# A helical minibinder against an Orn/Lys/Arg decarboxylase domain protein

The target was a protein from Actinomycetota that contains an Orn/Lys/Arg decarboxylase C-terminal domain. Its site was built largely from proline-rich loops, with hydrophobic patches, exposed backbone and scattered charges.

Target sequence: MVEHGESLLGAALELARGLRRDIDQMPGLHVLERELLAREASHDLDELQVLIDVTGLGISGYQAADWLREHERIDIGLSDHARVLATLSMADDETSARRLRAGLQALVADAPNLPRPNPVKLPEPSELQLDSVERPRDAFFGPAESVPIGDAVGRIAAEQITPYPPGIPVVVPGERINREVIDYLLTGLEAGMVLPDPADPKLKTIRVTATER

Starting binder, 71 residues in three helices: SVELVMSQISEFGQALAARAMEEDDDEALISIYDLIQDLRITYFEWQLAPEEPGEARRNAARINSELEALN

A model of the two together, with the target as the first chain:
């Protein structure tokens, strides 16, 4: 049991190391995790996480992940506007590693044919510090209305909005909505972001607390 | 790892948001709100400088510890 699990882990680590070398040599791809891990945790064995910057291909991580799923039937665990994360496990073998490598080579070859993604406008850290005006429960269950997204700035949210990825709420009920968060959400949606929680997942409208009190 | 940090941040964000909806104590709500803001900042600073995962890892560990203290 323990001995078998350690052997499988060692094999998975060797696959990950080979993939990192091969992927980092592909034009337009850059493996980030090696640099990050080397600086912070020399004893960290989390080498099974292969983080790939795809911006050198001129596409988003959302596009790369969708392409791999659609054309190579490869499921990427995490993607954002610039990166994809391929996670290896003890269930992976040389066949799955060869499929990922070949899939990425094919993506590199096809990337010039893909449309340019719309840029995602990332807020600065200070712009994520929304004013908490009401208790979340009071804003969520209190009088509320749906307004067009163009009327949202300055209003108090009556619903939670959580981009996936990463799954962190950028708005919780009771917070005053600012322009930078709205711009992030709208540009993110155009780039492939998924919003599972608002009443209108396309944010043509947004739930806000009612103006009459 | 970077994925582990991001997975932890996502789990913490979901838990903190759920806790905020249930919390009646104003001091606890302030703490929950501060942690949610710390998560947002942690993720977006990593997005802007992805070559510095150690800070995101440390922040995630701190946020987890503070979330456990709320229980």
């Amino acid at each position: 049991m323990v001995e078998h699990g350690e052997s499988l882990l060692g094999a998975a680590l060797e696959l990950a190391r080979g993939l990192r070398r091969d992927i980092d040599q592909m034009p337009g791809l850059h493996v980030l995790e090696r640099e990050l891990l080397a600086r912070e945790a020399s004893h960290d064995l989390d080498e099974l996480q292969v983080l790939i910057d795809v911006t050198g291909l001129g596409i988003s991580g959302y596009q790369a992940a969708d392409w791999l799923r659609e054309h190579e039937r490869i499921d990427i665990g995490l993607s954002d506007h610039a990166r994809v994360l391929a996670t290896l496990s003890m269930a992976d073998d040389e066949t799955s590693a060869r499929r990922l490598r070949a899939g990425l080579q094919a993506l590199v070859a096809d990337a010039p044919n893909l449309p340019r993604p719309n840029p995602v406008k990332l807020p600065e850290p200070s712009e994520l510090q929304l004013d908490s005006v009401e208790r979340p429960r009071d804003a969520f269950f209190g009088p509320a209305e749906s307004v067009p997204i163009g009327d949202a700035v300055g209003r108090i949210a009556a619903e939670q909005i959580t981009p996936y990825p990463p799954g962190i709420p950028v708005v919780v009920p009771g917070e005053r909505i600012n322009r930078e968060v709205i711009d992030y959400l709208l540009t993110g949606l155009e780039a492939g972001m998924v919003l599972p929680d608002p009443a209108d997942p396309k944010l043509k409208t947004i739930r806000v607390t009612a103006t009459e009190r | 790892s970077v994925e582990l940090v991001m997975s932890q941040i996502s789990e913490f964000g979901q838990a903190l948001a759920a806790r905020a909806m249930e919390e009646d104590d104003d001091e606890a709500l302030i703490s929950i709100y501060d942690l949610i803001q710390d998560l947002r900042i942690t993720y977006f600073e990593w997005q802007l400088a992805p070559e510095e995962p150690g800070e995101a890892r440390r922040n995630a560990a701190r946020i987890n510890s503070e979330l456990e203290a709320l229980n």

The binder's second helix supplied most contacts. Its Arg40 paired with target Glu175 and hydrogen-bonded to nearby backbone, while its Phe44 lay against target Pro123, Leu128, Val170 and Tyr184.

All structures and binding effects described here were computed, not measured. Each mutant was made from the best design so far, called the template.

## Glu51Asp

Binder Glu51, in the loop after helix 2, grazed target Leu32. Shortening it to aspartate neither helped nor hurt predicted binding. Asp51 kept the charge and only brushed target His30 and Leu32, and the template stood.

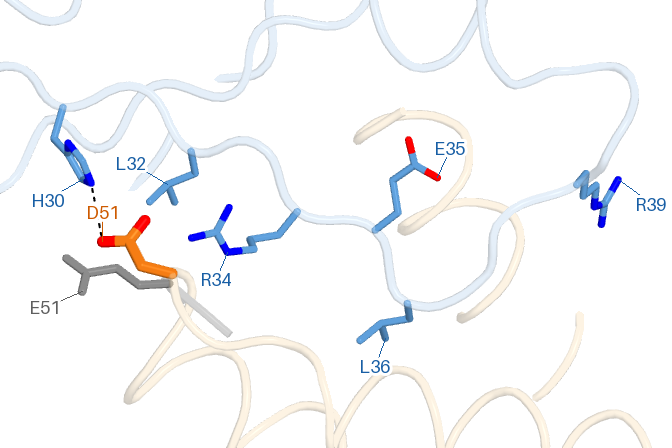
Glu51Asp near target His30 and Leu32, with the old side chain gray, the new one orange and target residues blue. Dashes in these pictures mark polar contacts in a single prediction; the description keeps to bonds found in a majority of the models.

## Ala17His

Ala17, in binder helix 1, lightly touched target Gln160 and Pro169. Introducing histidine brought a decline in predicted binding. His17 hydrogen-bonded to Gln160, but this may not have repaid the cost of accommodating a larger, polar ring.

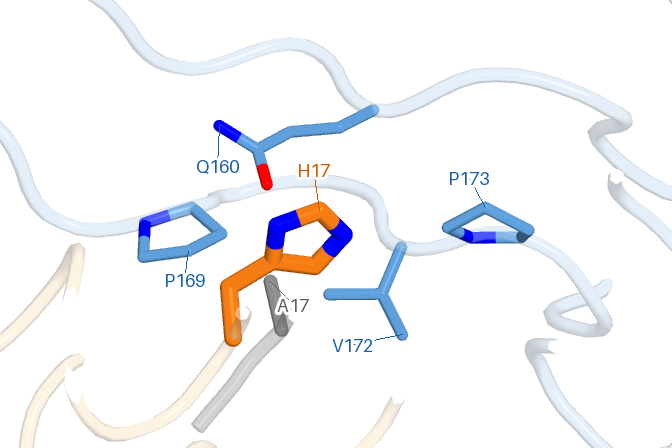
Ala17His beside target Gln160 and Pro169.

## Glu51Tyr

Binder Glu51, at the fringe of target Leu32, next became tyrosine. Set against the template, this mutant was predicted to be inferior. The ring rested on target Leu32 and Leu36, so lost contact was not the explanation; the loop position may suit a charged residue better.

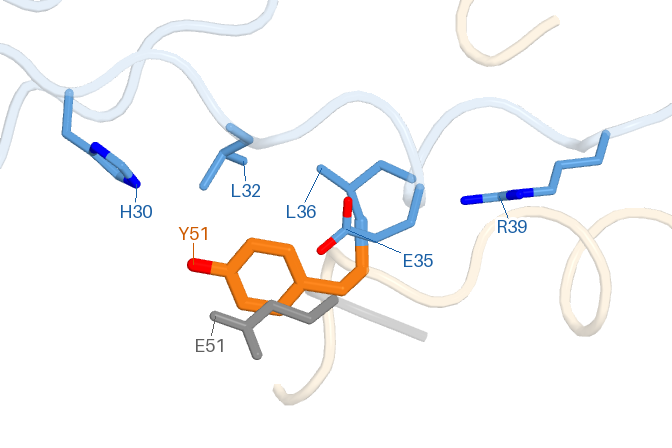
Glu51Tyr beside target Leu32 and Leu36.

## Asp24Gly

Asp24, between binder helices 1 and 2, formed a salt bridge with target Arg137. Glycine was evaluated here and greatly helped predicted binding, making this mutant the template.

Gly24 scarcely reached Arg137, and the binder shifted. The backbone of its Ser1 and Val2 gained hydrogen bonds to target Gln49 and Glu33, respectively, while its Ile9 left target Ile168 and its Glu3 approached target Asp80. Glycine allows backbone angles that other residues disfavor, so a freer turn may have let the helices settle better, outweighing the lost salt bridge.

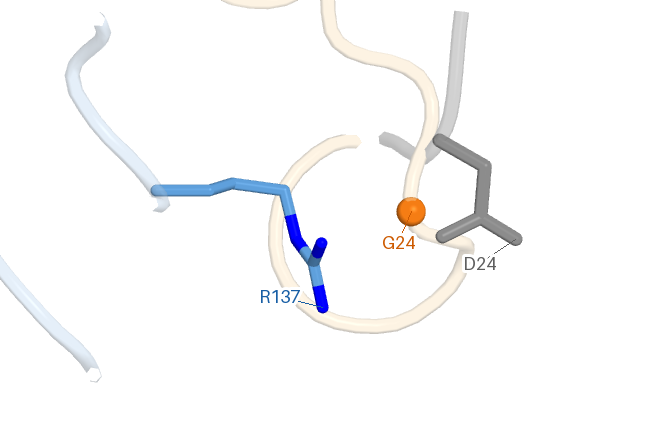
Asp24Gly near target Arg137, with the old binder laid onto the new pose.

## Arg58Ala

Arg58, in binder helix 3, had no lasting contact with the target. Putting in alanine gave no shift in predicted binding. Ala58 made none either, as expected of a position outside the interface.

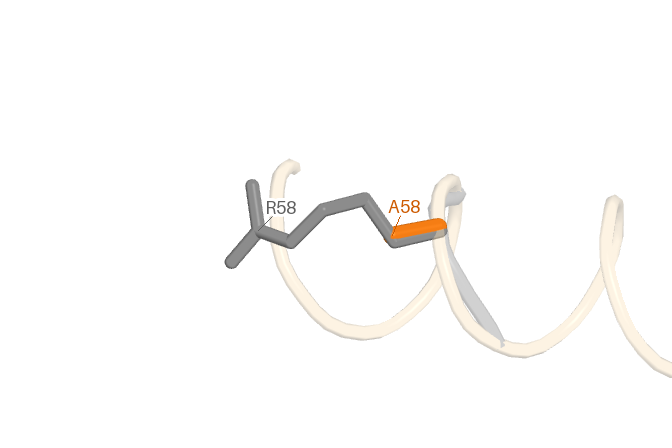
Arg58Ala, with no target residue close enough to draw.

## Phe44Leu

In the template, binder Phe44 sat among target Leu122, Pro123, Pro125, Leu128 and Tyr184. The leucine mutant's computed binding was indistinguishable from the template's. Leu44 lost Tyr184 but kept the others and added target Glu124, suggesting that this patch did not require an aromatic ring.

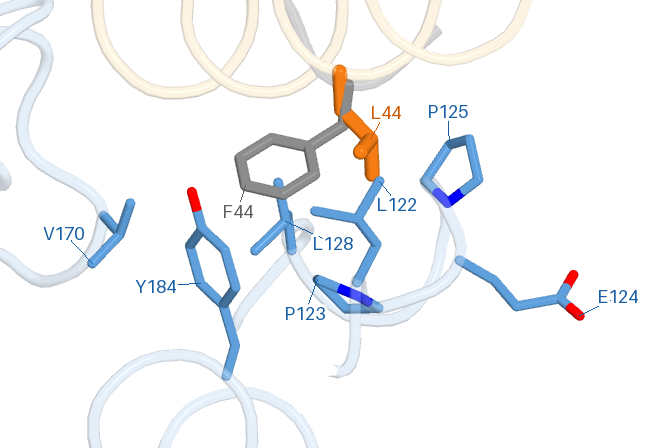
Phe44Leu among target Pro123, Pro125, Leu128 and Tyr184.

## Ala20Val

Ala20, in binder helix 1, just reached target Arg137. Valine was tested and hurt predicted binding. Val20 pressed against target Pro136 and Val172, and the binder moved, losing its N-terminal hydrogen bonds to target Gln49 and Glu33. The branched side chain may have levered the helix out of place.

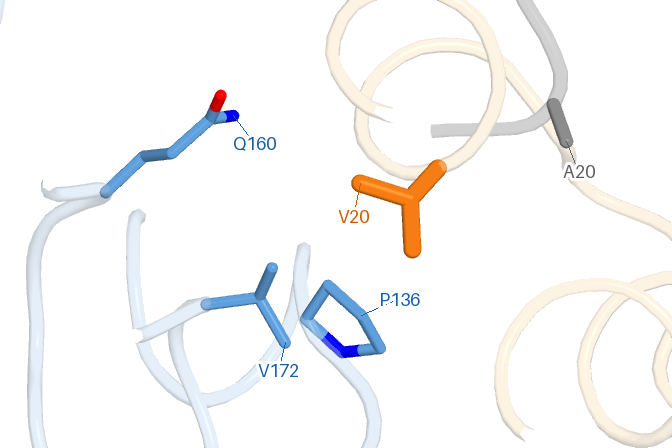
Ala20Val near target Pro136 and Val172, with the old binder laid onto the new pose.

## Tyr33Lys

Tyr33, in binder helix 2, covered target Pro136, Val172 and Pro173. Introducing lysine produced a steep decline in predicted binding. Lys33 kept Pro136 and hydrogen-bonded to target Ser132, but left the other two. The binder again shifted and lost its N-terminal hydrogen bonds. A flexible, charged chain was probably a poor substitute for a broad ring on this nonpolar surface.

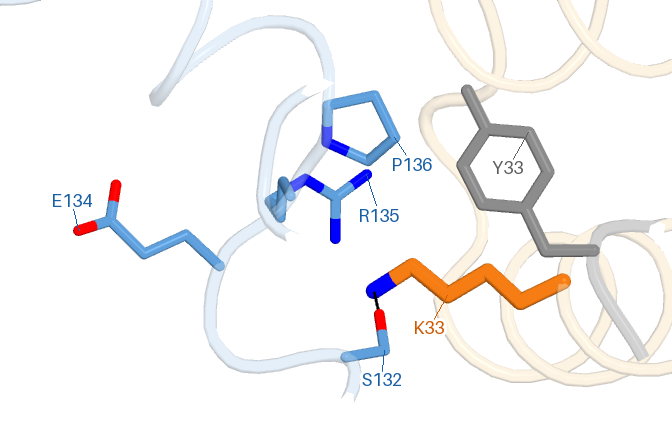
Tyr33Lys near target Ser132 and Pro136, with the old binder laid onto the new pose.

## Tyr43Leu

Further along that helix, Tyr43 leaned on target Pro166 and Ile168. Compared with the template, the leucine mutant was predicted to bind about equally well. Leu43 retained only Ile168, which was apparently enough hydrophobic contact here.

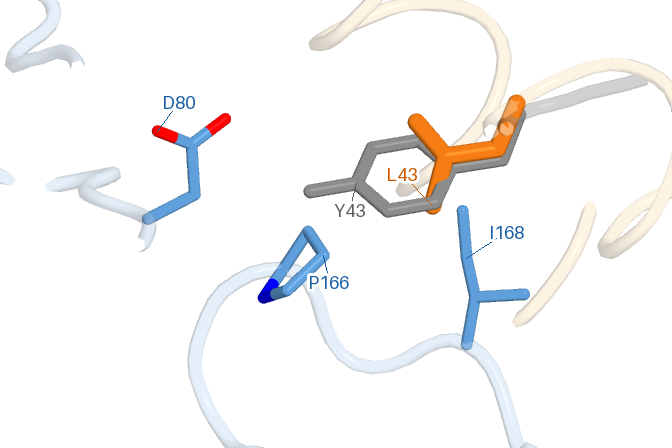
Tyr43Leu beside target Pro166 and Ile168.

## Ser1Tyr

Binder Ser1 nestled against target Gln49 and Leu85, its backbone hydrogen-bonded to Gln49. Substituting tyrosine hurt modelled binding. Tyr1 still touched Gln49 but lost both the hydrogen bond and Leu85, perhaps because its bulk kept the terminus from seating closely.

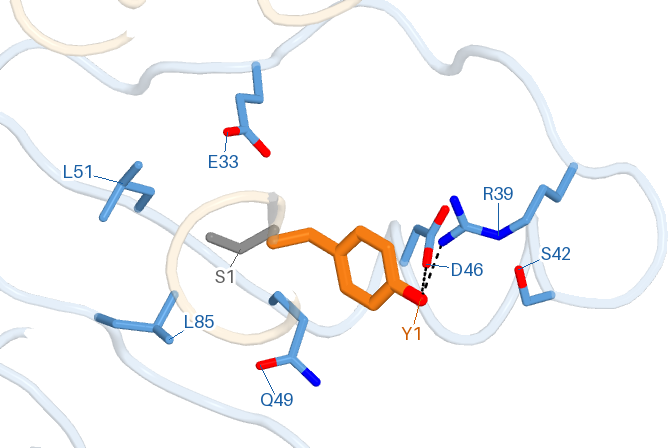
Ser1Tyr near target Gln49 and Leu85.

## Glu3Leu

Glu3, in binder helix 1, lay on target Leu78, close to the like charge of target Asp80. With leucine came an improvement in predicted binding, and this mutant became the template. Leu3 kept the Leu78 contact, which binder Ser7 now shared. The likely benefit was relief from charge repulsion, together with a better match to a hydrophobic neighbor.

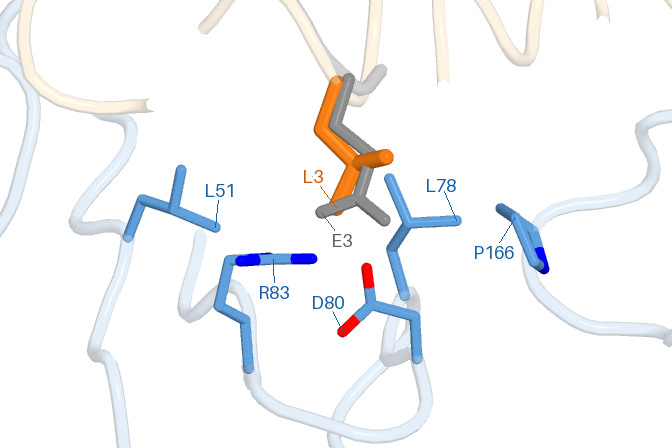
Glu3Leu beside target Leu78 and Asp80.

## Leu29Trp

Leu29, in binder helix 2, contacted target Pro136 and Arg137. Set against the new template, the tryptophan mutant was comparable in predicted binding. Trp29 also reached target Phe140 and Phe141, but binder Met21 lost its packing against Arg137, so gains and losses may have cancelled.

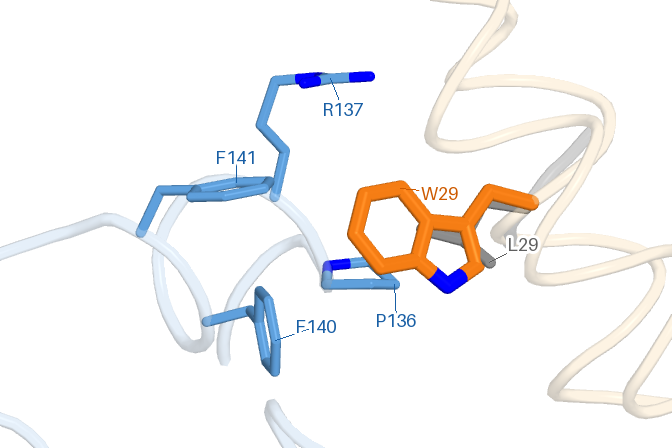
Leu29Trp among target Pro136, Arg137, Phe140 and Phe141.

## Glu51Arg

Binder Glu51 by now hydrogen-bonded to target His30 and rested against target Leu32. Reversing its charge with arginine neither helped nor hurt computed binding. Arg51 kept a hydrogen bond to His30, suggesting that the sign of the charge mattered little.

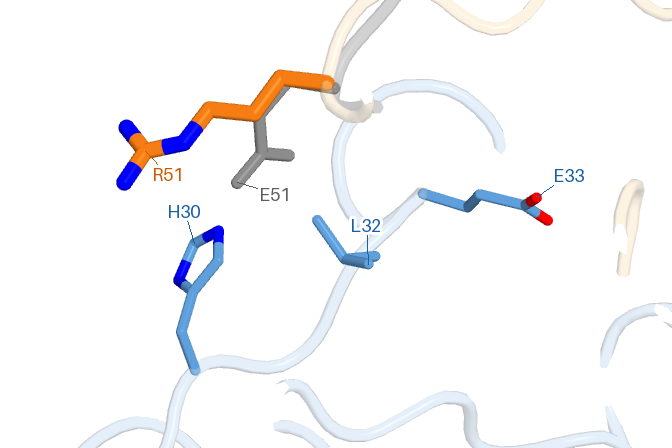
Glu51Arg near target His30, Leu32 and Glu33.

## Glu45Ile

Glu45, in binder helix 2, touched target Pro125. Introducing isoleucine left predicted binding essentially unchanged. Ile45 met the same proline while binder Phe44 lost it, so the added hydrophobicity seemingly bought no extra packing.

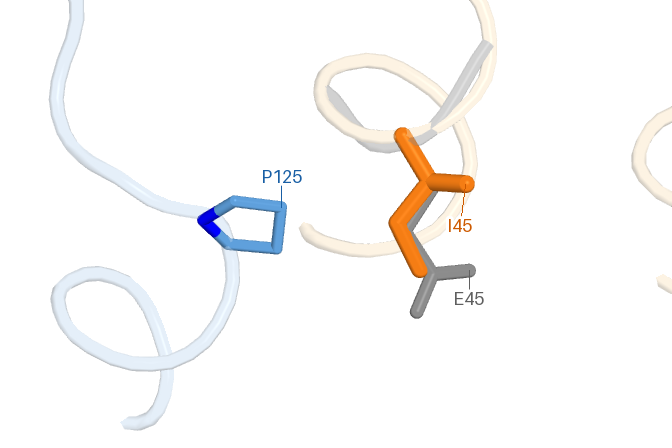
Glu45Ile beside target Pro125.

## Arg57Tyr

Arg57, in binder helix 3, made a salt bridge with target Asp46. The tyrosine mutant matched the template in modelled binding. Tyr57 hydrogen-bonded to the same aspartate, so the ion pair appeared dispensable.

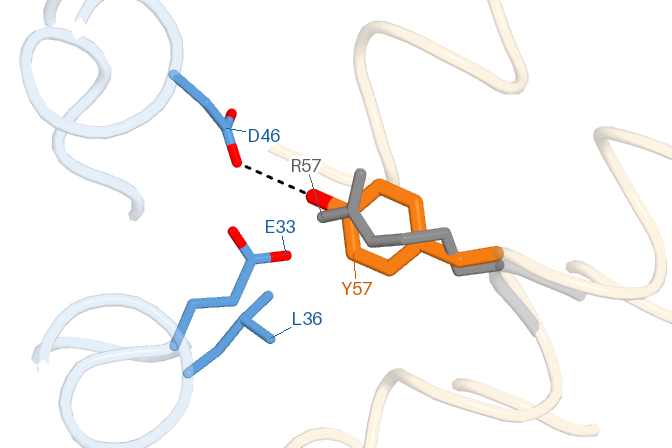
Arg57Tyr near target Glu33, Leu36 and Asp46.

## Met21Tyr

Met21, in binder helix 1, lay across target Arg137, Phe140 and Phe141, with a backbone hydrogen bond to Arg137. Tyrosine made no clear difference to predicted binding. It preserved all of these except Phe141, and either large side chain seemed able to cover the patch.

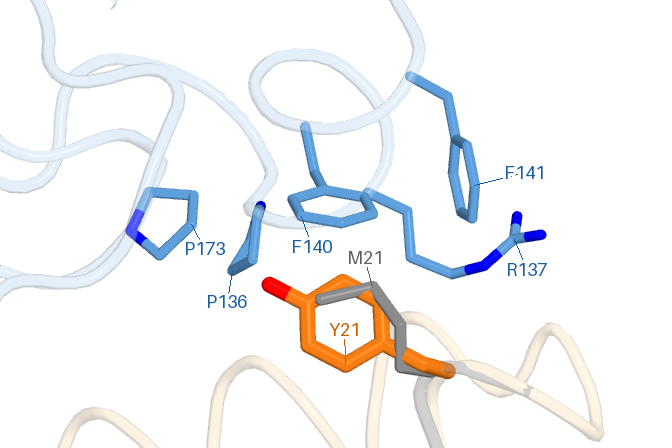
Met21Tyr beside target Arg137, Phe140 and Phe141.

## Arg57Glu

Binder Arg57, still paired with target Asp46, was changed to glutamate. The reversal brought no shift in predicted binding. Glu57 paired with target Arg39 instead, so this region probably offered a partner for either charge.

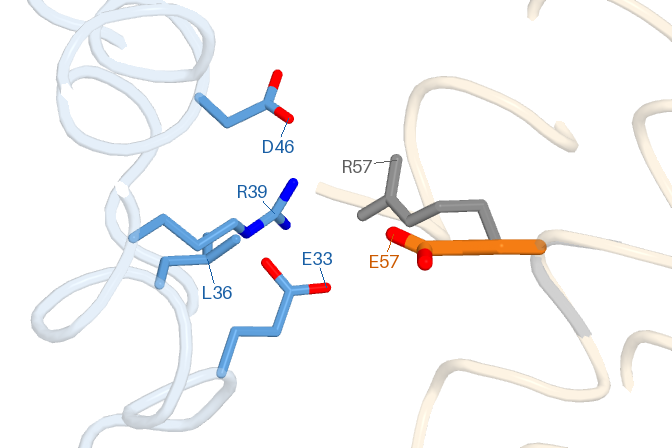
Arg57Glu near target Arg39 and Asp46.

## Glu3Leu + Asp24Gly

The best design overall carried Glu3Leu + Asp24Gly. It was predicted to bind far better than the start, with a confidently modelled interface.

Final sequence: SVLLVMSQISEFGQALAARAMEEGDDEALISIYDLIQDLRITYFEWQLAPEEPGEARRNAARINSELEALN

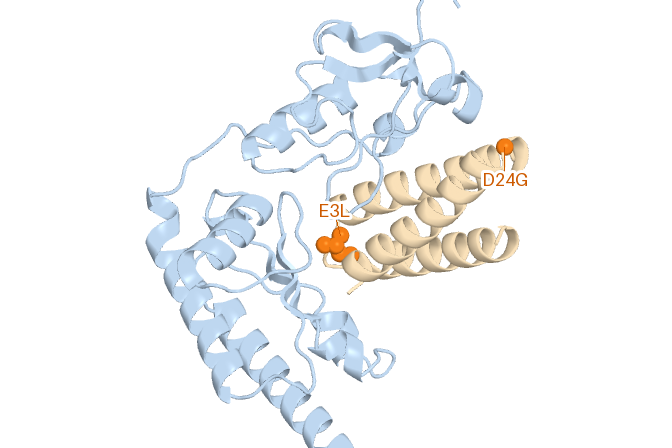
The whole final complex, with the target pale blue, the binder pale orange and the Glu3Leu + Asp24Gly changes as orange spheres.

## What the predictions favor

The modelled interface rested on binder helix 2. The predictions favored tyrosine over lysine at position 33, against target Pro136, Val172 and Pro173, and accepted either an aromatic residue or leucine at 43 or 44. Binder Gln37 and Arg40 bonded to target backbone and Glu175, although neither was varied.

Elsewhere on the binder, they favored glycine in the turn at 24, a nonpolar residue at 3, and small side chains at 1, 17 and 20. Positions 21 and 29 accepted large hydrophobic residues, and 51 and 57 took either charge. The features to avoid were an acid facing target Asp80, tyrosine at 51, and bulk at the small positions, where even added contacts could accompany weaker predicted binding.